Substitutions in a minibinder against PhnG

The target was PhnG, a protein of the phosphonate C-P lyase system, from Paenibacillus sp. SYP-B3998. The site spanned several beta strands and the helices beside them.

Target sequence: MNMRERTEIAATVPESIWGSWKQRIEALGTIEVIHPASMGLVMMKAEESVAKEVFHVGEILTTDATLTLDGVLGYGIVMGNHPDKAFTFALLDALYHSTDKKWIITKQGIDAELMRQAEEQKQQKQRHYQLIKRTMVNFEVMDAE

Starting binder, 63 residues: HIEVVEIVFKFDGSSITVIKRRKDRKFPKRYIEQFILFALNYFKQNGIDLEKLKEITYEVREL

This is the structural model for those sequences.
């Protein structure tokens, strides 16, 4: 699982999955907060292809945090006012940039959890789509998890 | 005191540019990468076709 895939899945999972992982990381490494979670602003702009004009699409409040794990820097940036989520993303960023072999099992466990969560979300979307369909549509019944 | 980042994209999803507006001349590459990942996640959640994305850039503009 690459960094892009991990970040995409992590953005959609419940924050509650991270508590036990944070405790396990703290047992093996040292977390130091460099910049506490703080609010920021992302201005989304789009370039219109016909006139080549750039226009304002919207403004997104963000929370970002910076920390180290055993001296390895991690940065977390998330949508909304979510300081815990920003710290979680910063911790994941630091963890997956670490080359210390003590993290191999931890990284494997997190990757497995994220893959399981992604599969569950895919199956929930499939079931929701099937429930919206009407007559004349054969349902492909997937086993419940 | 609030940090402002601009993300400019083309509607066809072919490019994303991240613009940090500060007097600071440098941002660590890994910090910029996190804003790129943020932008990609935003597009995914809003149904923008990321498969057409061919160009990702960043720049820093002084205020």
């Amino acid at each position: 699982m690459n960094m892009r895939e991990r970040t995409e899945i992590a953005a959609t999972v419940p924050e509650s999955i991270w508590g036990s992982w944070k405790q396990r990381i703290e047992a093996l490494g040292t977390i130091e907060v460099i910049h506490p979670a703080s609010m920021g602003l992302v201005m989304m702009k789009a370039e219109e292809s016909v006139a080549k004009e750039v226009f304002h699409v919207g403004e997104i409040l963000t929370t970002d945090a910076t920390l180290t794990l055993d001296g390895v820097l991690g940065y977390g940036i998330v949508m909304g006012n979510h300081p815990d989520k920003a710290f979680t993303f910063a911790l994941l960023d630091a963890l997956y940039h670490s080359t210390d072999k003590k993290w191999i099992i931890t990284k494997q466990g997190i990757d497995a959890e994220l893959m399981r969560q992604a599969e569950e979300q895919k199956q929930q979307k499939q079931r929701h789509y099937q429930l919206i369909k009407r007559t004349m549509v054969n349902f492909e019944v997937m086993d419940a998890e | 005191h609030i940090e402002v980042v601009e993300i400019v994209f083309k509607f066809d999803g072919s490019s994303i540019t991240v613009i940090k507006r500060r007097k600071d001349r440098k941002f660590p590459k890994r910090y910029i990468e996190q804003f790129i990942l943020f932008a990609l996640n935003y597009f995914k959640q809003n149904g923008i076709d990321l498969e057409k994305l061919k160009e990702i850039t960043y720049e820093v503009r002084e205020l």

All structures and effects came from prediction, and none was confirmed by experiment. Each trial altered the template, meaning the best binder up to that point, and was compared with it.

Trial 1 made V4->L and F11->N in the binder's first strand. V4 had touched target M43, and F11 target A46 and F55. The pair made the binder no different in predicted binding, so the template stayed. L4 kept the M43 contact, while N11 hydrogen-bonded to target E47 and S49, perhaps offsetting the lost aromatic contacts.

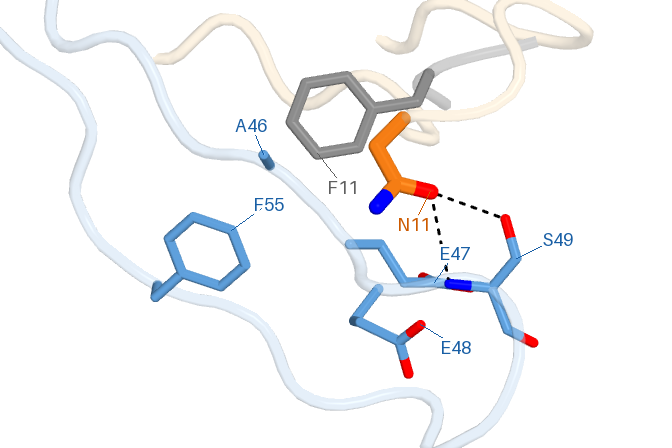
F11->N near target A46, E47, S49 and F55, with the old side chain gray, the new one orange and target residues blue. Throughout, dashed lines are the polar contacts of just the one model drawn; the text goes by what most predictions agree on, which may be fewer bonds.

Trial 2 combined F11->A with F35->L in the binder's helix, where F35 had lain against target V42 and I77. The variant was expected to surpass the template, and replaced it. A11 made a backbone hydrogen bond to target E47, L35 kept only I77, and binder Y31 also reached I77. Smaller side chains may have let the helix settle, though neither substitution could be credited alone.

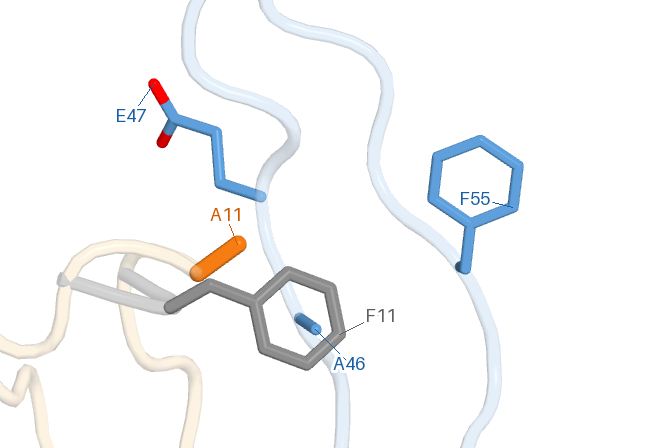
F11->A near target A46, E47 and F55.

Trial 3 tested R30->Q and E33->K in the helix. R30 had formed a salt bridge with target D93, hydrogen-bonded to H97 and the L73 backbone, and touched Y75. E33 had no steady contact. Introducing both left predicted binding intact, and the template stayed. Q30 hydrogen-bonded to target L73 and D93, suggesting that a neutral donor could serve here. K33 found no steady partner.

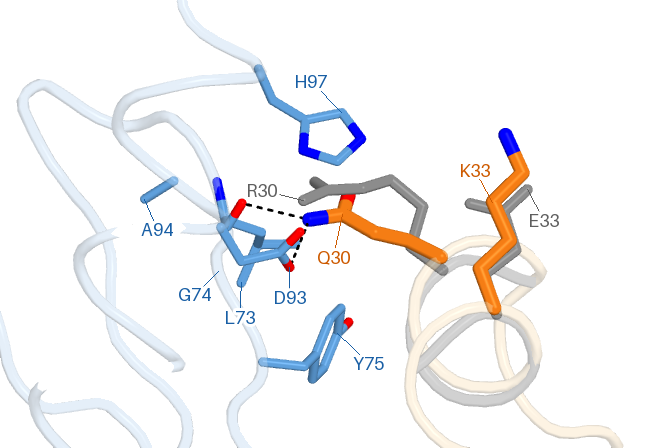
R30->Q and E33->K, with target L73, Y75, D93 and H97.

Trial 4 paired I2->V with L35->M. Binder I2 had grazed target M39 and L41, and L35 had touched I77. Together they made modelled binding worse and were dropped. V2 met target G40 and M35 kept I77, but binder Y31 lost a hydrogen bond to target D64. The longer methionine may have disturbed the helix, but its effect was not isolated.

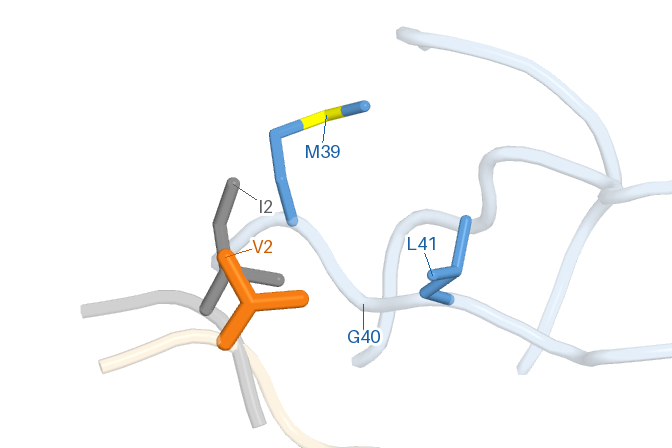
I2->V near target M39, G40 and L41.

Trial 5 made F9->N and R30->E. Binder F9 had rested on target M44, K45, A46 and V57, with backbone bonds to K45 and E47, while R30 paired with D93. The variant was expected to fall far short of the template and was discarded. It could not be placed reliably. Lost hydrophobic contact and an acid facing target D93 were both plausible causes.

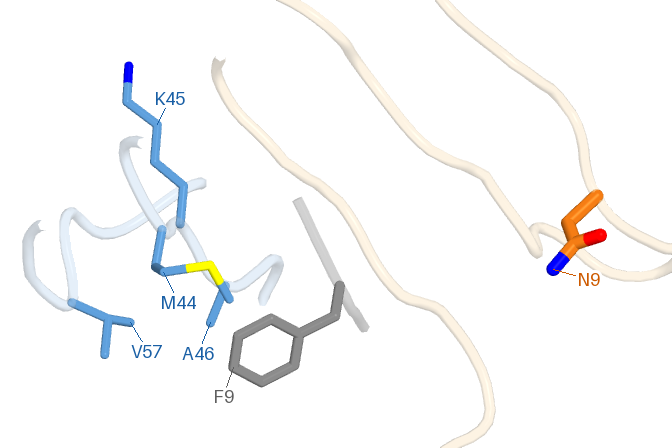
F9->N laid onto the earlier pose, near target M44, K45, A46 and V57.

Trial 6 tested Y31->E. This helix tyrosine had hydrogen-bonded to target D64 and touched Y75 and I77. Introducing glutamate left computed binding about level, and the template stayed. Of those partners, E31 kept only Y75, so the ring and its hydrogen bond seemed dispensable in this pose.

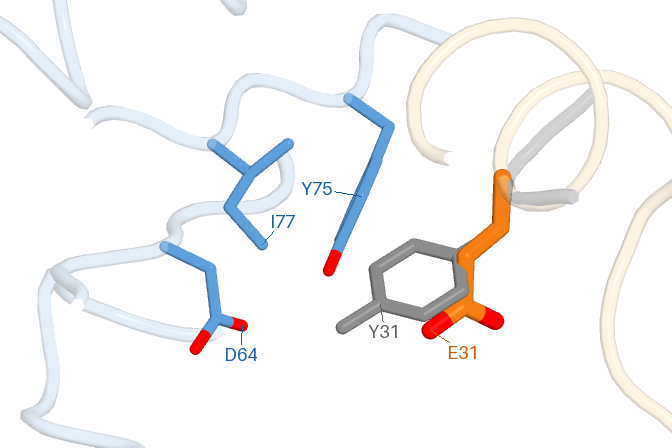
Y31->E near target D64, Y75 and I77.

Trial 7 combined R30->I with L50->D. Binder R30 had bonded to target L73, D93 and H97, and L50, in a loop, had brushed target R4. The pair made predicted binding far worse and was dropped. No dependable pose emerged. Isoleucine could not supply arginine's hydrogen bonds, and aspartate may have unsettled the binder's own packing.

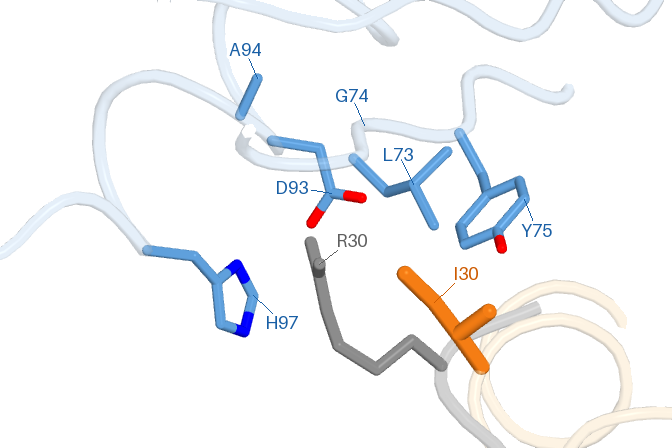
R30->I laid onto the earlier pose, near target L73, Y75, D93 and H97.

Trial 8 made Q34->M and F43->M in the helix. Q34 had touched target Y75 and I77 and hydrogen-bonded to D93, while F43 had touched target M44. The variant was expected to roughly equal the template, which stayed. Both methionines kept the same neighbours without the hydrogen bond, suggesting that flexible side chains could fill these spaces.

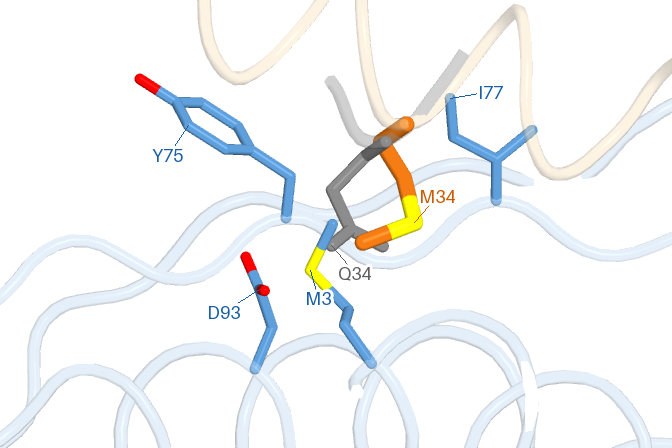
Q34->M near target M3, Y75, I77 and D93.

Trial 9 tested Q34->F, at the glutamine lying against target Y75, I77 and D93. Introducing it lowered predicted binding, and it was dropped. The binder shifted, and F34 met target T7 and I77. Since methionine had been tolerated, the rigid ring was a likelier cause than the missing hydrogen bond.

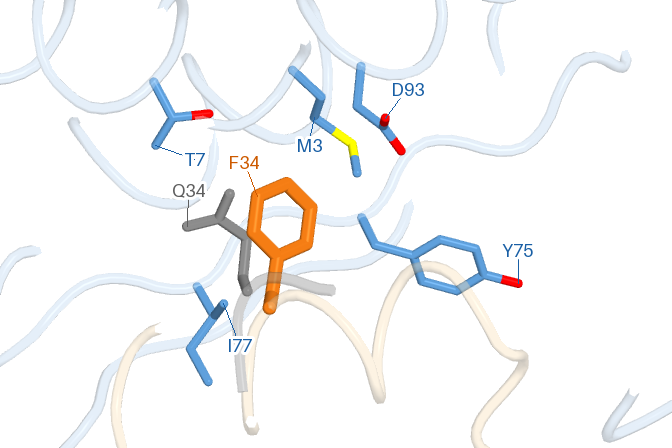
Q34->F with the old binder laid onto the new pose, near target T7, Y75, I77 and D93.

Trial 10 made R30->F, replacing the binder's link to target L73, D93 and H97. This made modelled binding worse, and the template stayed. The pose moved, leaving F30 against target M3 and Y75. Those nonpolar contacts apparently could not replace the polar bonds.

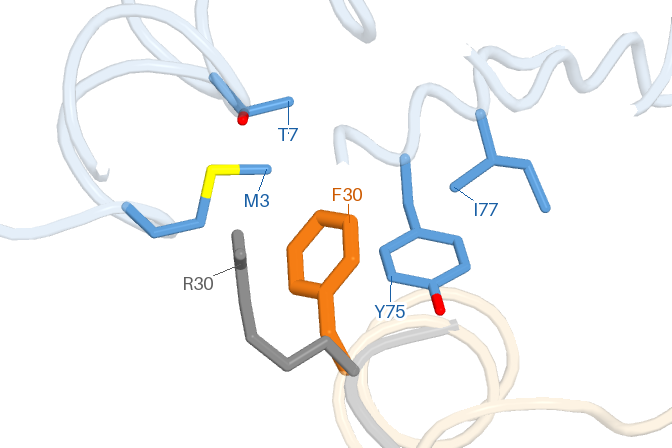
R30->F with the old binder laid onto the new pose, near target M3 and Y75.

Trial 11 tested Y42->W in the helix, where the tyrosine had covered target M44, I60 and M79. The variant was expected to match the template and was not kept. W42 retained M44 and I60 and traded M79 for V57, so this hydrophobic patch seemed to accept either ring.

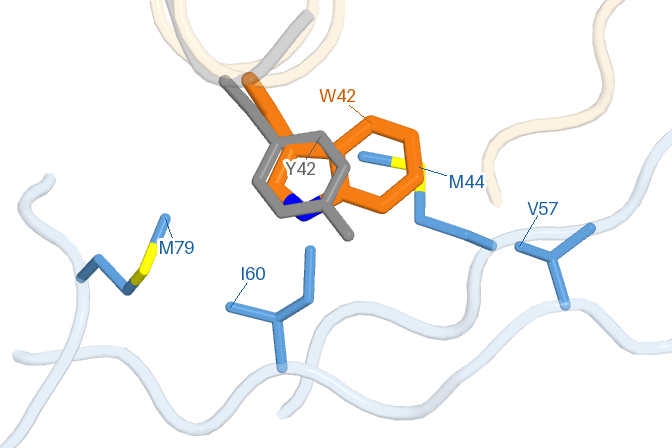
Y42->W near target M44, V57, I60 and M79.

Trial 12 made A11->N, at a residue whose backbone had bonded to target E47. Introducing asparagine left predicted binding intact, and the template stayed. N11 made the same bond, which presumably depended little on its side chain.

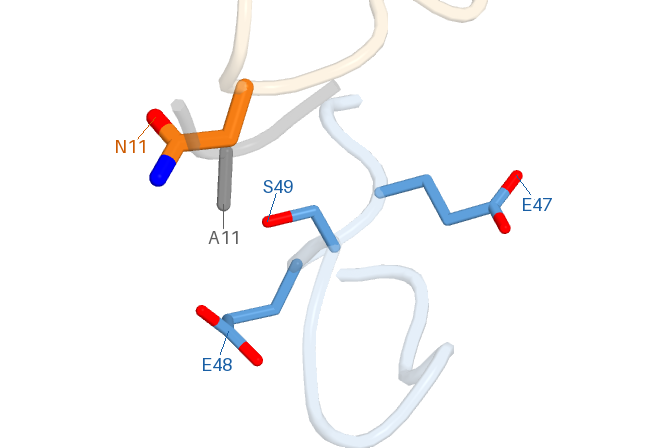
A11->N with the old binder laid onto the new pose, near target E47, E48 and S49.

Trial 13 tested R30->I alone, at the arginine bonded to target L73, D93 and H97. It made computed binding worse and was dropped. The binder shifted, and I30 only skimmed target M3 and Y75, again pointing to a need for a hydrogen-bond donor. The loss was smaller than in trial 7, suggesting that L50->D had added harm there.

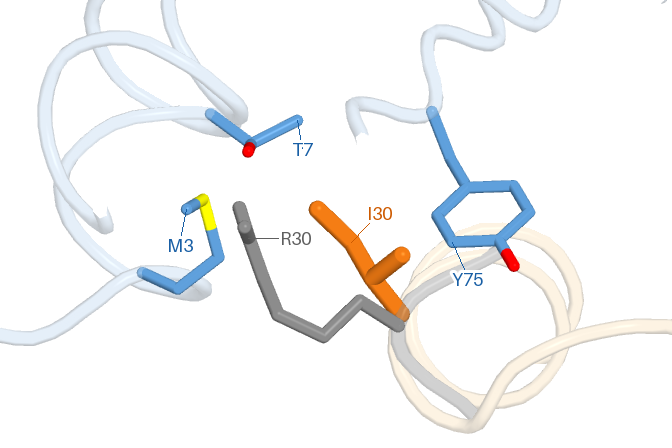
R30->I with the old binder laid onto the new pose, near target M3, T7 and Y75.

Trial 14 made L35->A, at the helix leucine touching target I77. The variant was expected to far surpass the template, and replaced it. A35 hardly reached I77, but the pose changed. The binder's first strand lost bonds to target M43 and K45, and its second strand took over: S15 and T17 made backbone hydrogen bonds to target E47 and K45, and V18 met M44. Removing bulk probably made room for this arrangement.

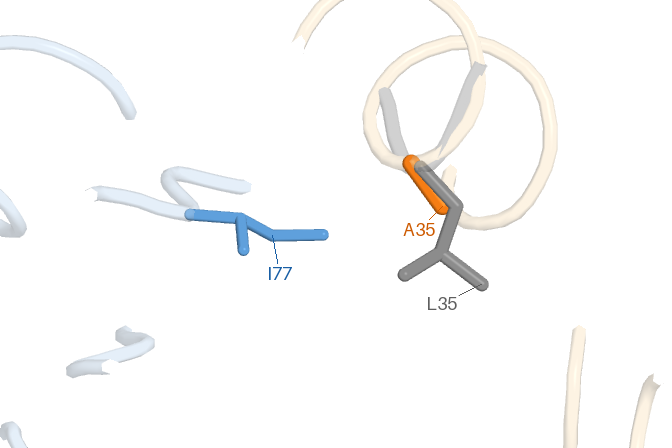
L35->A near target I77.

Trial 15 tested R21->K in the second strand, where the arginine had no steady target contact. Introducing lysine lowered predicted binding sharply, and it was dropped. K21 had no steady contact either, yet the second-strand pairing was lost and the first strand returned to target G40, L41 and M43. The contacts at position 21 did not explain this reversal.

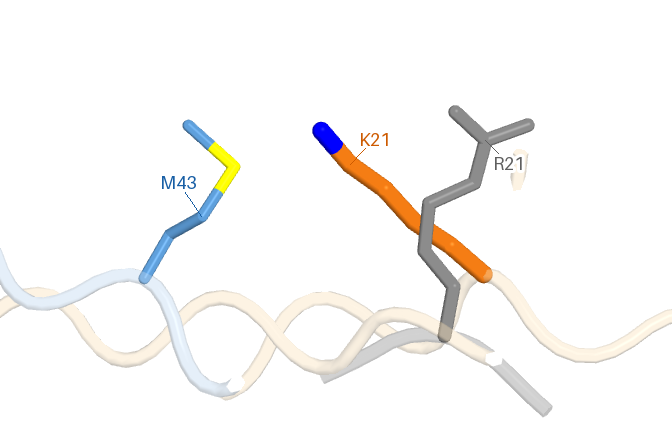
R21->K near target M43.

Trial 16 made A11->F, at a position that now had no steady target contact. Restoring phenylalanine made modelled binding better, and the variant became the template. F11 also stayed off the target, but binder S14 gained a hydrogen bond to target S49, T17 leaned on K45, and R22 formed a salt bridge with D64. The ring may have acted indirectly, by steadying the binder's strands.

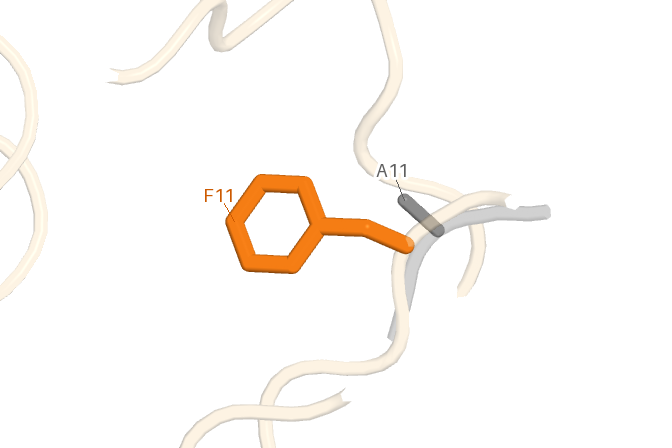
A11->F, with no target residue close enough to draw.

Trial 17 paired S15->G with I16->L in the second strand. S15 had a backbone bond to target E47, and I16 had grazed K45 and A46. The variant was expected to fall far short of the template and was discarded. Neither new residue held a steady contact, and binder G13 and S14 lost their bonds to target S49. Flexible glycine and the loss of beta-branching could each have loosened the strand.

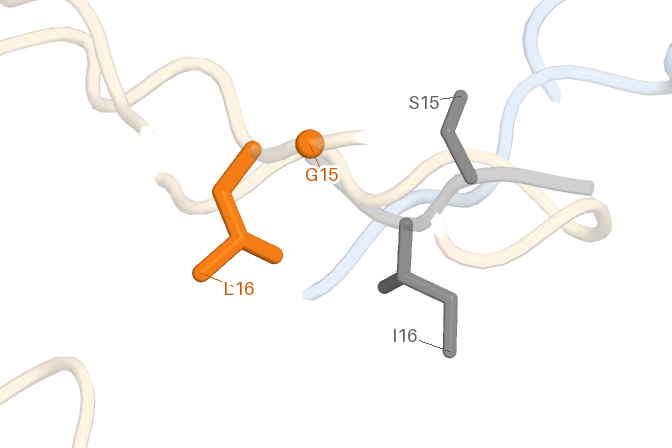
S15->G and I16->L with the old binder laid onto the new pose, and no target residue close enough to draw.

The best design came from trial 16. It had a confidently modelled interface and was predicted to bind far better than the start, from which it differed only by F35->A.

Final binder: HIEVVEIVFKFDGSSITVIKRRKDRKFPKRYIEQAILFALNYFKQNGIDLEKLKEITYEVREL

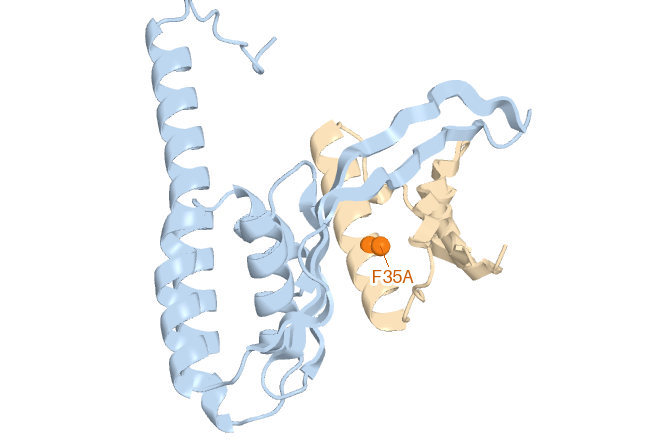
The final complex, with the target pale blue, the binder pale orange and the side chain that differs from the start as orange spheres.

The predictions favored a binder whose second strand paired with the target's, using the backbones of G13, S14, S15, T17 and I19 along target M43 to S49. That arrangement came with a small residue at binder position 35 and improved with phenylalanine at 11. Binder V18, F38, Y42 and F43 covered the largely hydrophobic surface of target M44, I60, I77 and M79, while R22 and K44 formed salt bridges with target D64 and E8.

Tests in the earlier pose favored a hydrogen-bond donor, arginine or glutamine, at binder position 30 facing target L73 and D93. They also allowed a flexible side chain at 34 and either tyrosine or tryptophan at 42. The predictions argued against bulk at 35, nonpolar residues at 30, an aromatic ring at 34, lysine at 21, and the glycine-leucine pair at 15 and 16.